User: What surface does this nanobody cover on its target, an ABM domain-containing protein from an unclassified Synechococcus?
Target sequence: MQASSLNEQQILVIASMKIKFAEQERSDFYRVTNTLIQKTIMIENPIQYTCCENINDPTDFTWNETWPSKSALDKHFSSDHVQEWLRWVQPSLIEPIKAIFVETTKTTAL
Starting nanobody: QVQLQESGGGLVQAGGSLRLSCAASGSTISGKQAGWYRQAPGKQREFVAISLLGLEIYAGSVKGRFTISRDNAKNTVYLQMNSLEPEDTAVYYCNVYKDGEDYWGQGTQVTVSA

A model of the two together, with the target as the first chain:
């Protein structure tokens, strides 16, 4: 039984980014993106907020996010730190970012 | 709403230094993404340095030689360029990203002679 289903639908975000950059620029991506992640966690307190590199394809990164409501997600996406980061990463994208958004009705922890 | 004015460009011999300034007016740029880009004749504009999320990021070709900084009281962004090389010759542009929009200065010419 989900105790946290309080009339708000949690939103899951899965986004795929394909990024091509030089080795030096890869370390900048890690550093700047980790800073974005820490700011997001500290300021907005998402349920989950991670960026993972695909071990089979080093250009492929997946964002896994869980937000307590659509309102929280919308505020996050419109925030200065996210918009600044997106503007910065845009020239390195191989293709447009692909994302899916899942509205949940129930969350059960194991 | 943001207007940017670059200054400090000029002619310098290889190995020399220049400091570029970018004064902003119309709105504060404190805490906003700001940077320097450059365009050499016949080439695409390229990233040089950017202040982003409290960090300073540099293109590999200028790392260790150039330093971006700010003076919030003067609403101004700087680029200190040391150990200049002929390959640094370009028009240098200041950029600020604020409220979803990019603002650009008119550019200042930097010419590095051998």

Advisor: It covers two helical stretches of the target, D28 to K39 and D80 to W88, where hydrophobic side chains such as V32, L36 and W88 lie among charged ones. Numbering is sequential along each chain, with no antibody scheme. The structures and binding outcomes here are all computed, not measured.

User: Binder L52, in CDR2, packs against target V32, E84 and W88. Consider L52->V. Does it raise, lower or preserve binding?

Advisor: It raises predicted binding. Valine keeps all three contacts. Binder L53 gains packing and a backbone hydrogen bond with target E84, while binder L55 leaves target T35. The shorter side chain may let the loop settle closer. This mutant becomes the template.

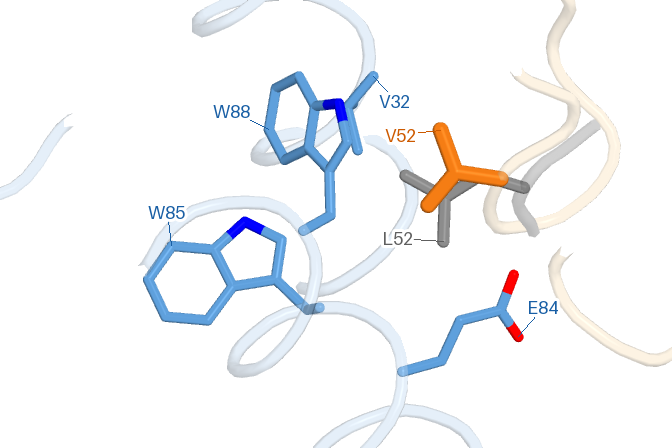
L52->V beside target V32, E84 and W88, with the old side chain gray, the new one orange and target residues blue. Here and below, any dashes link polar atoms that lie close in one sampled model; the discussion ignores those that don't recur across predictions.

User: Binder L53 touches target L36, K39, H81, E84 and W85, and Y97 in CDR3 touches target R87. With L53->I and Y97->G, would the nanobody lose grip?

Advisor: Yes, its predicted grip loosens sharply, and no reliable pose emerges. Either isoleucine's different branching or the missing ring could be responsible. The template stands.

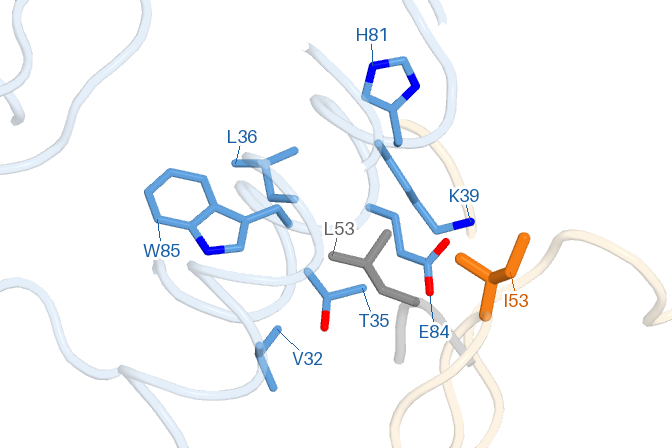
L53->I, laid onto the template's pose, near target L36, H81 and W85.

User: Binder L55 rests on target R31 and V32, and D102 forms a salt bridge with target R87. What happens with L55->H plus D102->Y?

Advisor: Binding probably deteriorates greatly in the model. Histidine keeps leucine's contacts and hydrogen-bonds to target T35 and the R31 backbone. Tyrosine packs on R87 without the salt bridge, and binder K32, Q33 and Y37 each lose a polar link. Those losses may outweigh the gains, though neither replacement can be singled out. Both are dropped.

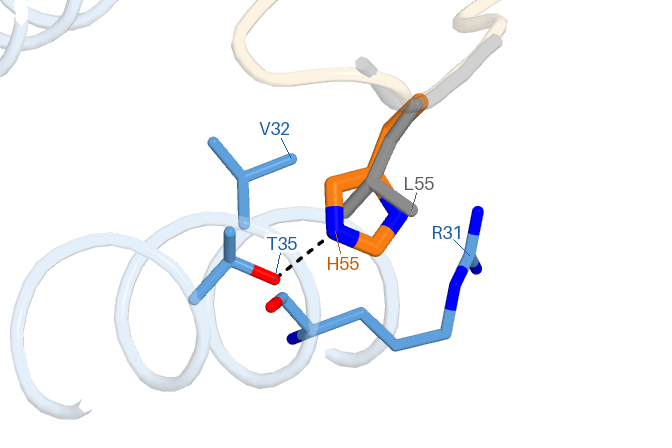
L55->H beside target R31, V32 and T35.

User: Binder I57, in CDR2, packs against target D28 and V32. Is binding diminished in the I57->Q mutant?

Advisor: Yes, predicted binding is greatly diminished, with no dependable pose. A polar amide probably suits the surface around target V32 poorly. Isoleucine stays.

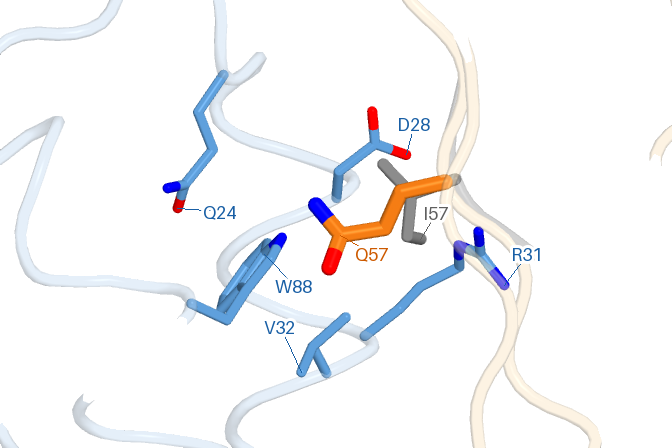
I57->Q, laid onto the template's pose, near target D28, V32 and W88.

User: Binder E56 hydrogen-bonds to target R31 through its own backbone. Explain what E56->I does to binding.

Advisor: It severely impairs predicted binding, and the nanobody cannot be placed with confidence. The contacts don't explain this, since isoleucine offers the same backbone groups. The loop's shape may be disturbed. Glutamate stays.

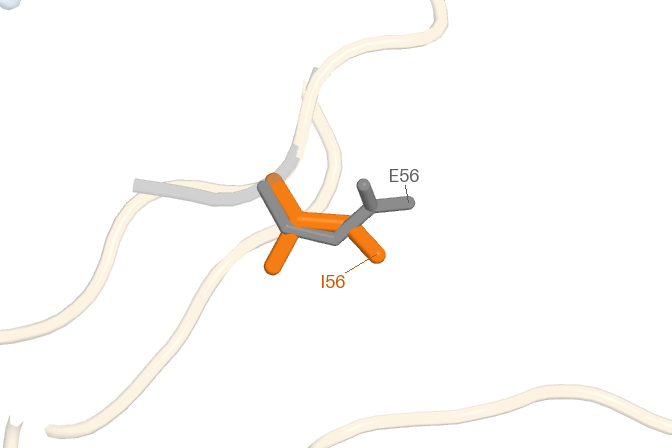
E56->I, with no target residue close enough to be drawn.

User: Binder Q33, in CDR1, packs on target E84 and hydrogen-bonds to its backbone and to target R87. Consider Q33->M. Does binding rise, fall or hold?

Advisor: It rises in the prediction. Methionine packs against target E84, R87 and W88, although binder Y37 and N95 lose their hydrogen bonds to R87. A flexible nonpolar chain reaching the tryptophan seems worth more than the lost polar links. The template now carries M33 alongside V52.

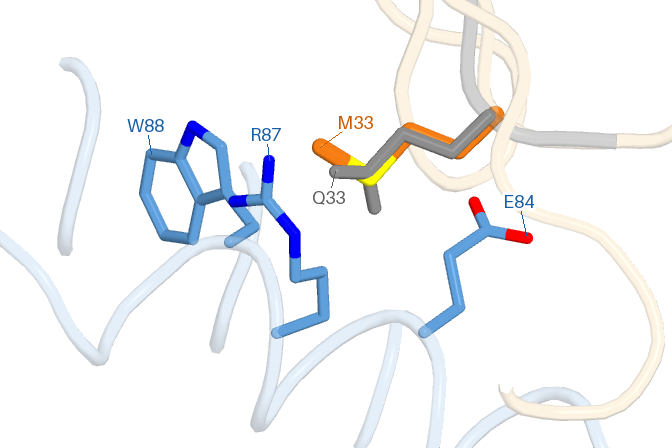
Q33->M beside target E84, R87 and W88.

User: Binder Y97 lies against target E84 and R87. If the Y97->N mutant were made, would it lose grip?

Advisor: Yes, the modelled grip loosens greatly. Asparagine only grazes R87. Binder I57 gains target W88, but binder M33 leaves E84 and the salt bridge from binder K32 to target D80 breaks. A small amide probably cannot replace the ring's broad surface. Tyrosine stays.

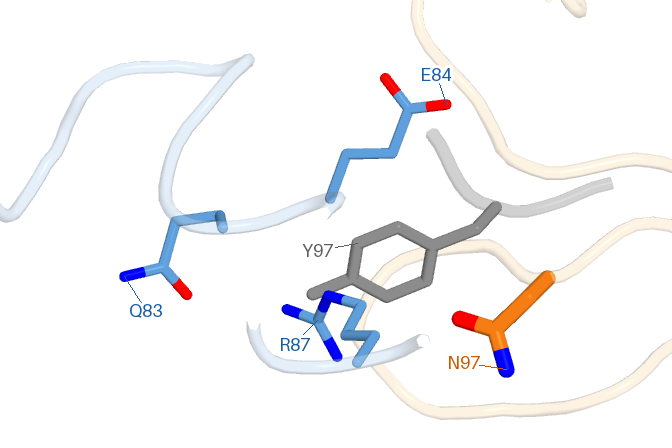
Y97->N beside target Q83, E84 and R87.

User: Binder L53 sits among target L36, H81, E84 and W85. What happens when the binder carries L53->Q?

Advisor: Predicted binding deteriorates steeply, leaving no trustworthy pose. Burying an amide in this largely hydrophobic pocket is probably costly. The template is unchanged.

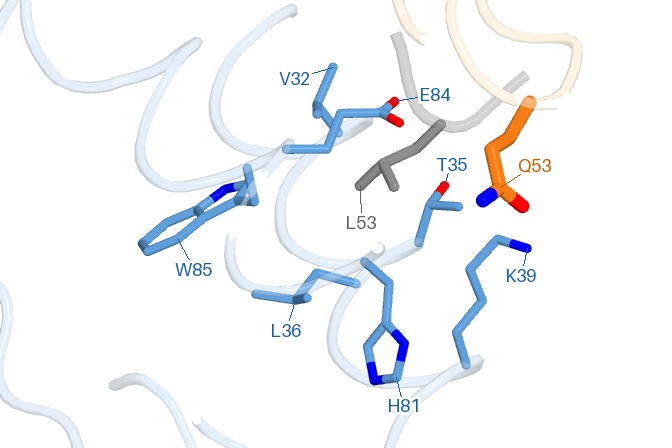
L53->Q, laid onto the template's pose, near target L36, H81 and W85.

User: Back at binder Y97, against target E84 and R87, is binding diminished by Y97->Q?

Advisor: Yes, greatly, according to the prediction, which finds no convincing pose. Glutamine is longer than asparagine, but it too lacks a flat ring to lay against those long charged side chains. Y97 is kept.

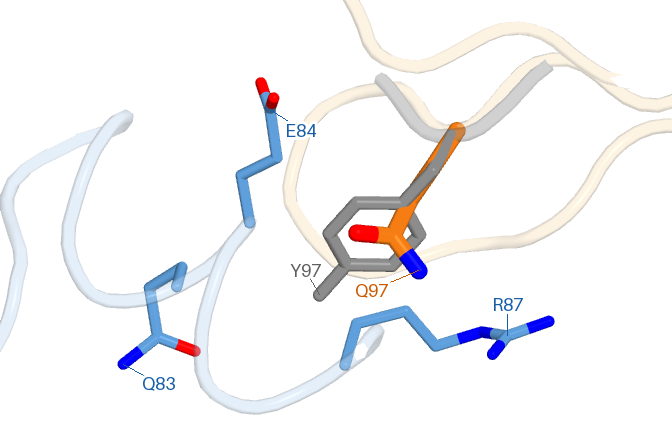
Y97->Q, laid onto the template's pose, near target Q83, E84 and R87.

User: Binder M33 touches target E84, R87 and W88, and I57 touches target D28 and V32. Explain what M33->S with I57->M does.

Advisor: The pair badly impairs predicted binding. Serine reaches only E84, while M57 keeps isoleucine's contacts and adds W88. Binder N95 regains its bond to R87, and binder V52 leaves V32. Lost packing at position 33 is a plausible cause, but neither replacement is tested alone. Neither is kept.

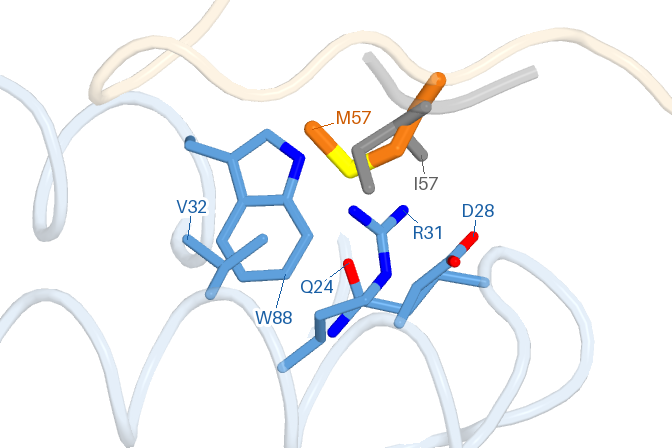
I57->M beside target D28, V32 and W88.

User: In CDR2, binder I50 packs on target W88 and Y58 brushes target D28. Consider I50->L with Y58->Q. Is binding raised, lowered or preserved?

Advisor: It is predicted to be raised. Leucine only skims W88, and glutamine lightly touches target E23 and D28. Binder I57 trades target V32 for W88, while binder N95 hydrogen-bonds to target R87 and binder D102 packs against it. The benefit may come from a shift in seating, and cannot be assigned to either replacement. Both join the template.

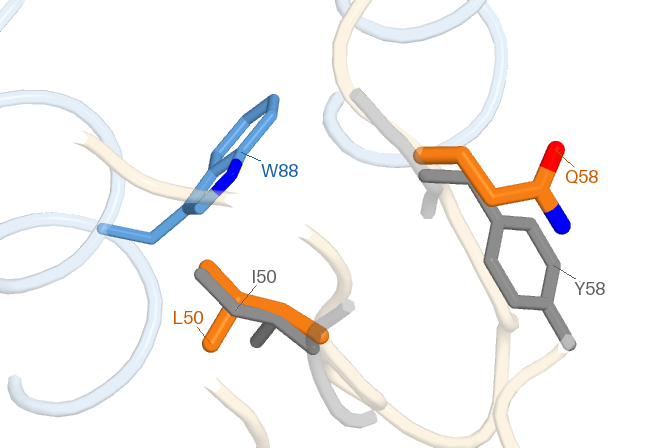
I50->L and Y58->Q, shown with target W88.

User: Binder Y97 now covers target Q83, E84 and R87. Would the Y97->R mutant lose grip?

Advisor: Yes, its expected grip is far looser. Arginine packs only on R87, bringing two positive charges together. Binder N95 loses its bond to R87, binder D102 its packing there, and binder K63 its salt bridge to target D28. Repulsion probably compounds the loss of the ring. Tyrosine remains.

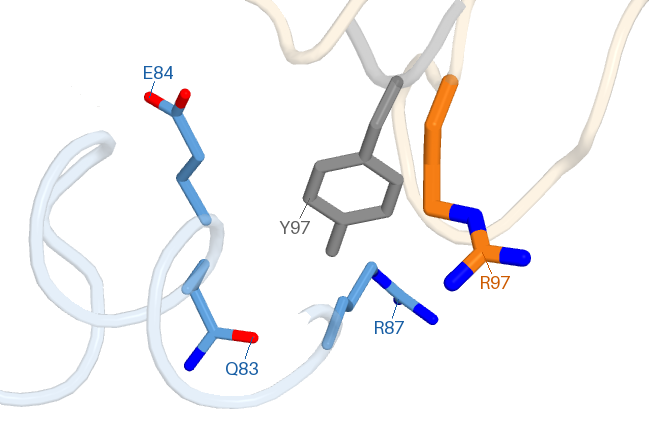
Y97->R beside target Q83, E84 and R87.

User: Binder L53 packs on target L36, H81, E84 and W85, with a backbone bond to E84. What happens with L53->F?

Advisor: Binding probably deteriorates a great deal in the model. Phenylalanine keeps L36, H81 and W85 and adds target V32, T35 and K39, but loses both links to E84. Binder L50 gains packing on target W88 as binder V52 loses it. The bulkier ring seems to displace the loop, so hydrophobicity alone is not enough. Leucine remains.

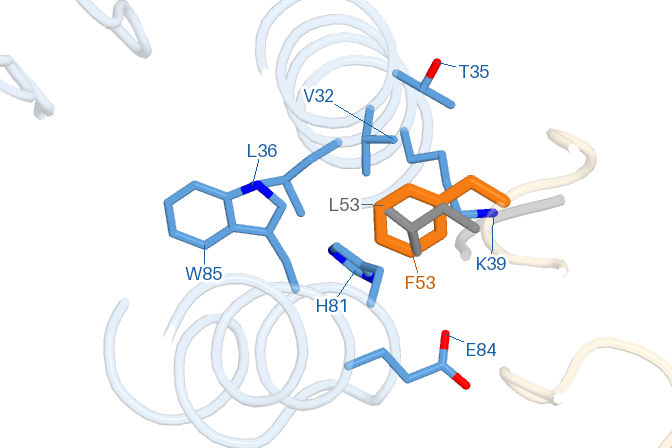
L53->F beside target V32, T35, L36, K39, H81 and W85.

User: With binder L53 in that pocket and Y97 on target Q83, E84 and R87, is binding diminished by L53->G plus Y97->F?

Advisor: Yes, predicted binding falls drastically, and the pose is uncertain. Glycine would leave the pocket empty, which could suffice, so whether phenylalanine can serve at 97 remains open. The template stands.

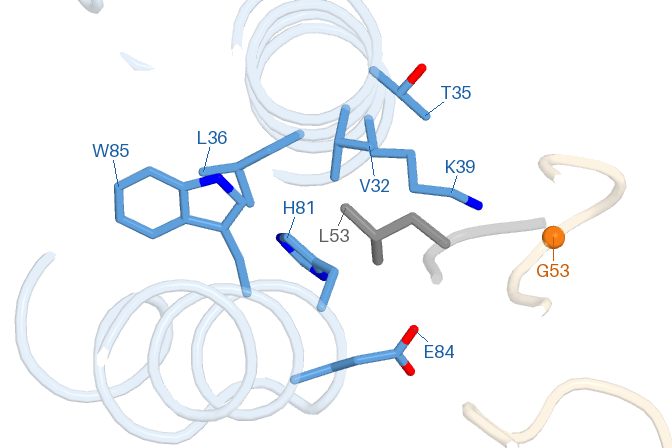
L53->G, laid onto the template's pose, near target L36, H81 and W85.

User: Binder L55 still rests on target R31 and V32. Explain what L55->Y does.

Advisor: It strongly impairs predicted binding. Tyrosine touches the same two residues, but the links from binder E56, K63 and N95 to target R31, D28 and R87, respectively, disappear. A ring here may push the binder out of position, which would also fit the histidine mutant. L55 is kept.

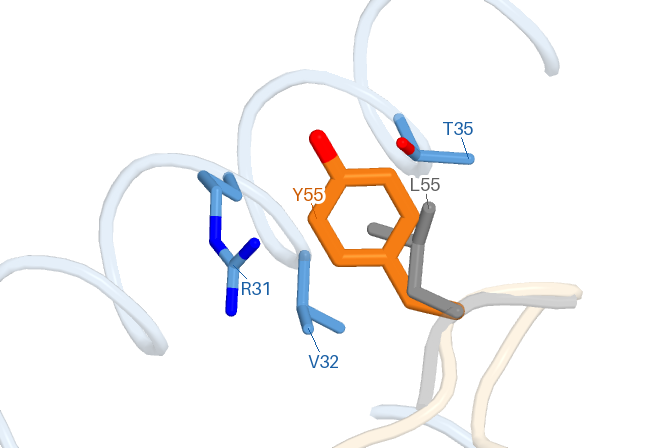
L55->Y beside target R31, V32 and T35.

User: Consider L53->K, at the binder leucine enclosed by target L36, H81, E84 and W85. Does it raise, lower or preserve binding?

Advisor: It lowers predicted binding sharply, and no credible pose results. Lysine would probably bury a charge near target K39, in a pocket that seems to need leucine's shape and nonpolar character. The template is unchanged.

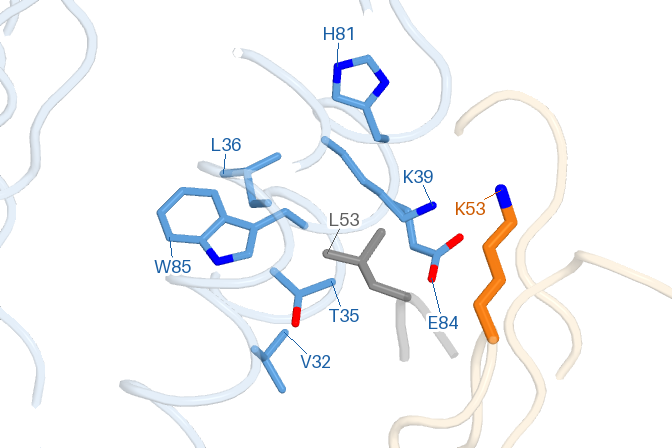
L53->K, laid onto the template's pose, near target L36, K39, H81 and W85.

User: Binder D102 packs on target R87 and forms a salt bridge with it. Would the D102->N mutant lose grip?

Advisor: Yes, the predicted grip loosens, though less than with the other setbacks. Asparagine still packs on R87 and hydrogen-bonds to it. Because the shapes are so similar, the missing negative charge is the likely cause. Aspartate stays.

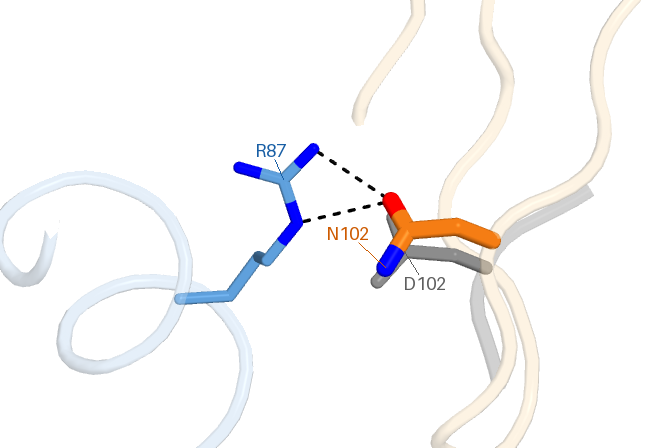
D102->N beside target R87.

User: Which design comes out best overall?

Advisor: The template carrying Q33->M, I50->L, L52->V and Y58->Q, whose predicted binding is far better than the starting nanobody's. Its interface is modelled with confidence and includes framework contacts with target loop residues E23 and E25.
Final sequence: QVQLQESGGGLVQAGGSLRLSCAASGSTISGKMAGWYRQAPGKQREFVALSVLGLEIQAGSVKGRFTISRDNAKNTVYLQMNSLEPEDTAVYYCNVYKDGEDYWGQGTQVTVSA

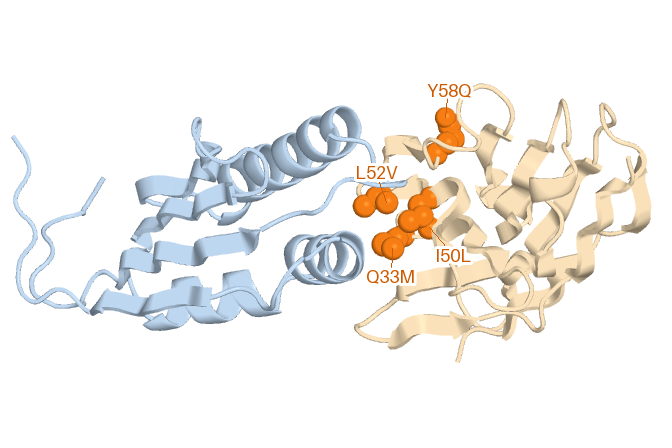
The whole final complex, with the target pale blue, the binder pale orange and the side chains that differ from the start as orange spheres.

User: What does this target want from a binder?

Advisor: The predictions favor well-fitted nonpolar side chains across its two helices. That means leucine at binder position 53, in the pocket of target L36, H81, E84 and W85, and a compact valine at 52 against target V32 and W88. They also favor methionine at 33 reaching target W88, leucine at 55 on target R31 and V32, and isoleucine at 57 by target D28 and W88.

Around target R87, they favor tyrosine at binder 97 for packing and aspartate at 102 for its charge. Binder E56 is worth keeping, for unclear reasons, as is the pair L50 and Q58.

They disfavor polar, charged or bulkier side chains at 53, rings at 55, glutamine at 57, and amides or a positive charge at 97. An extra contact appears to help little if it unseats the contacts around it.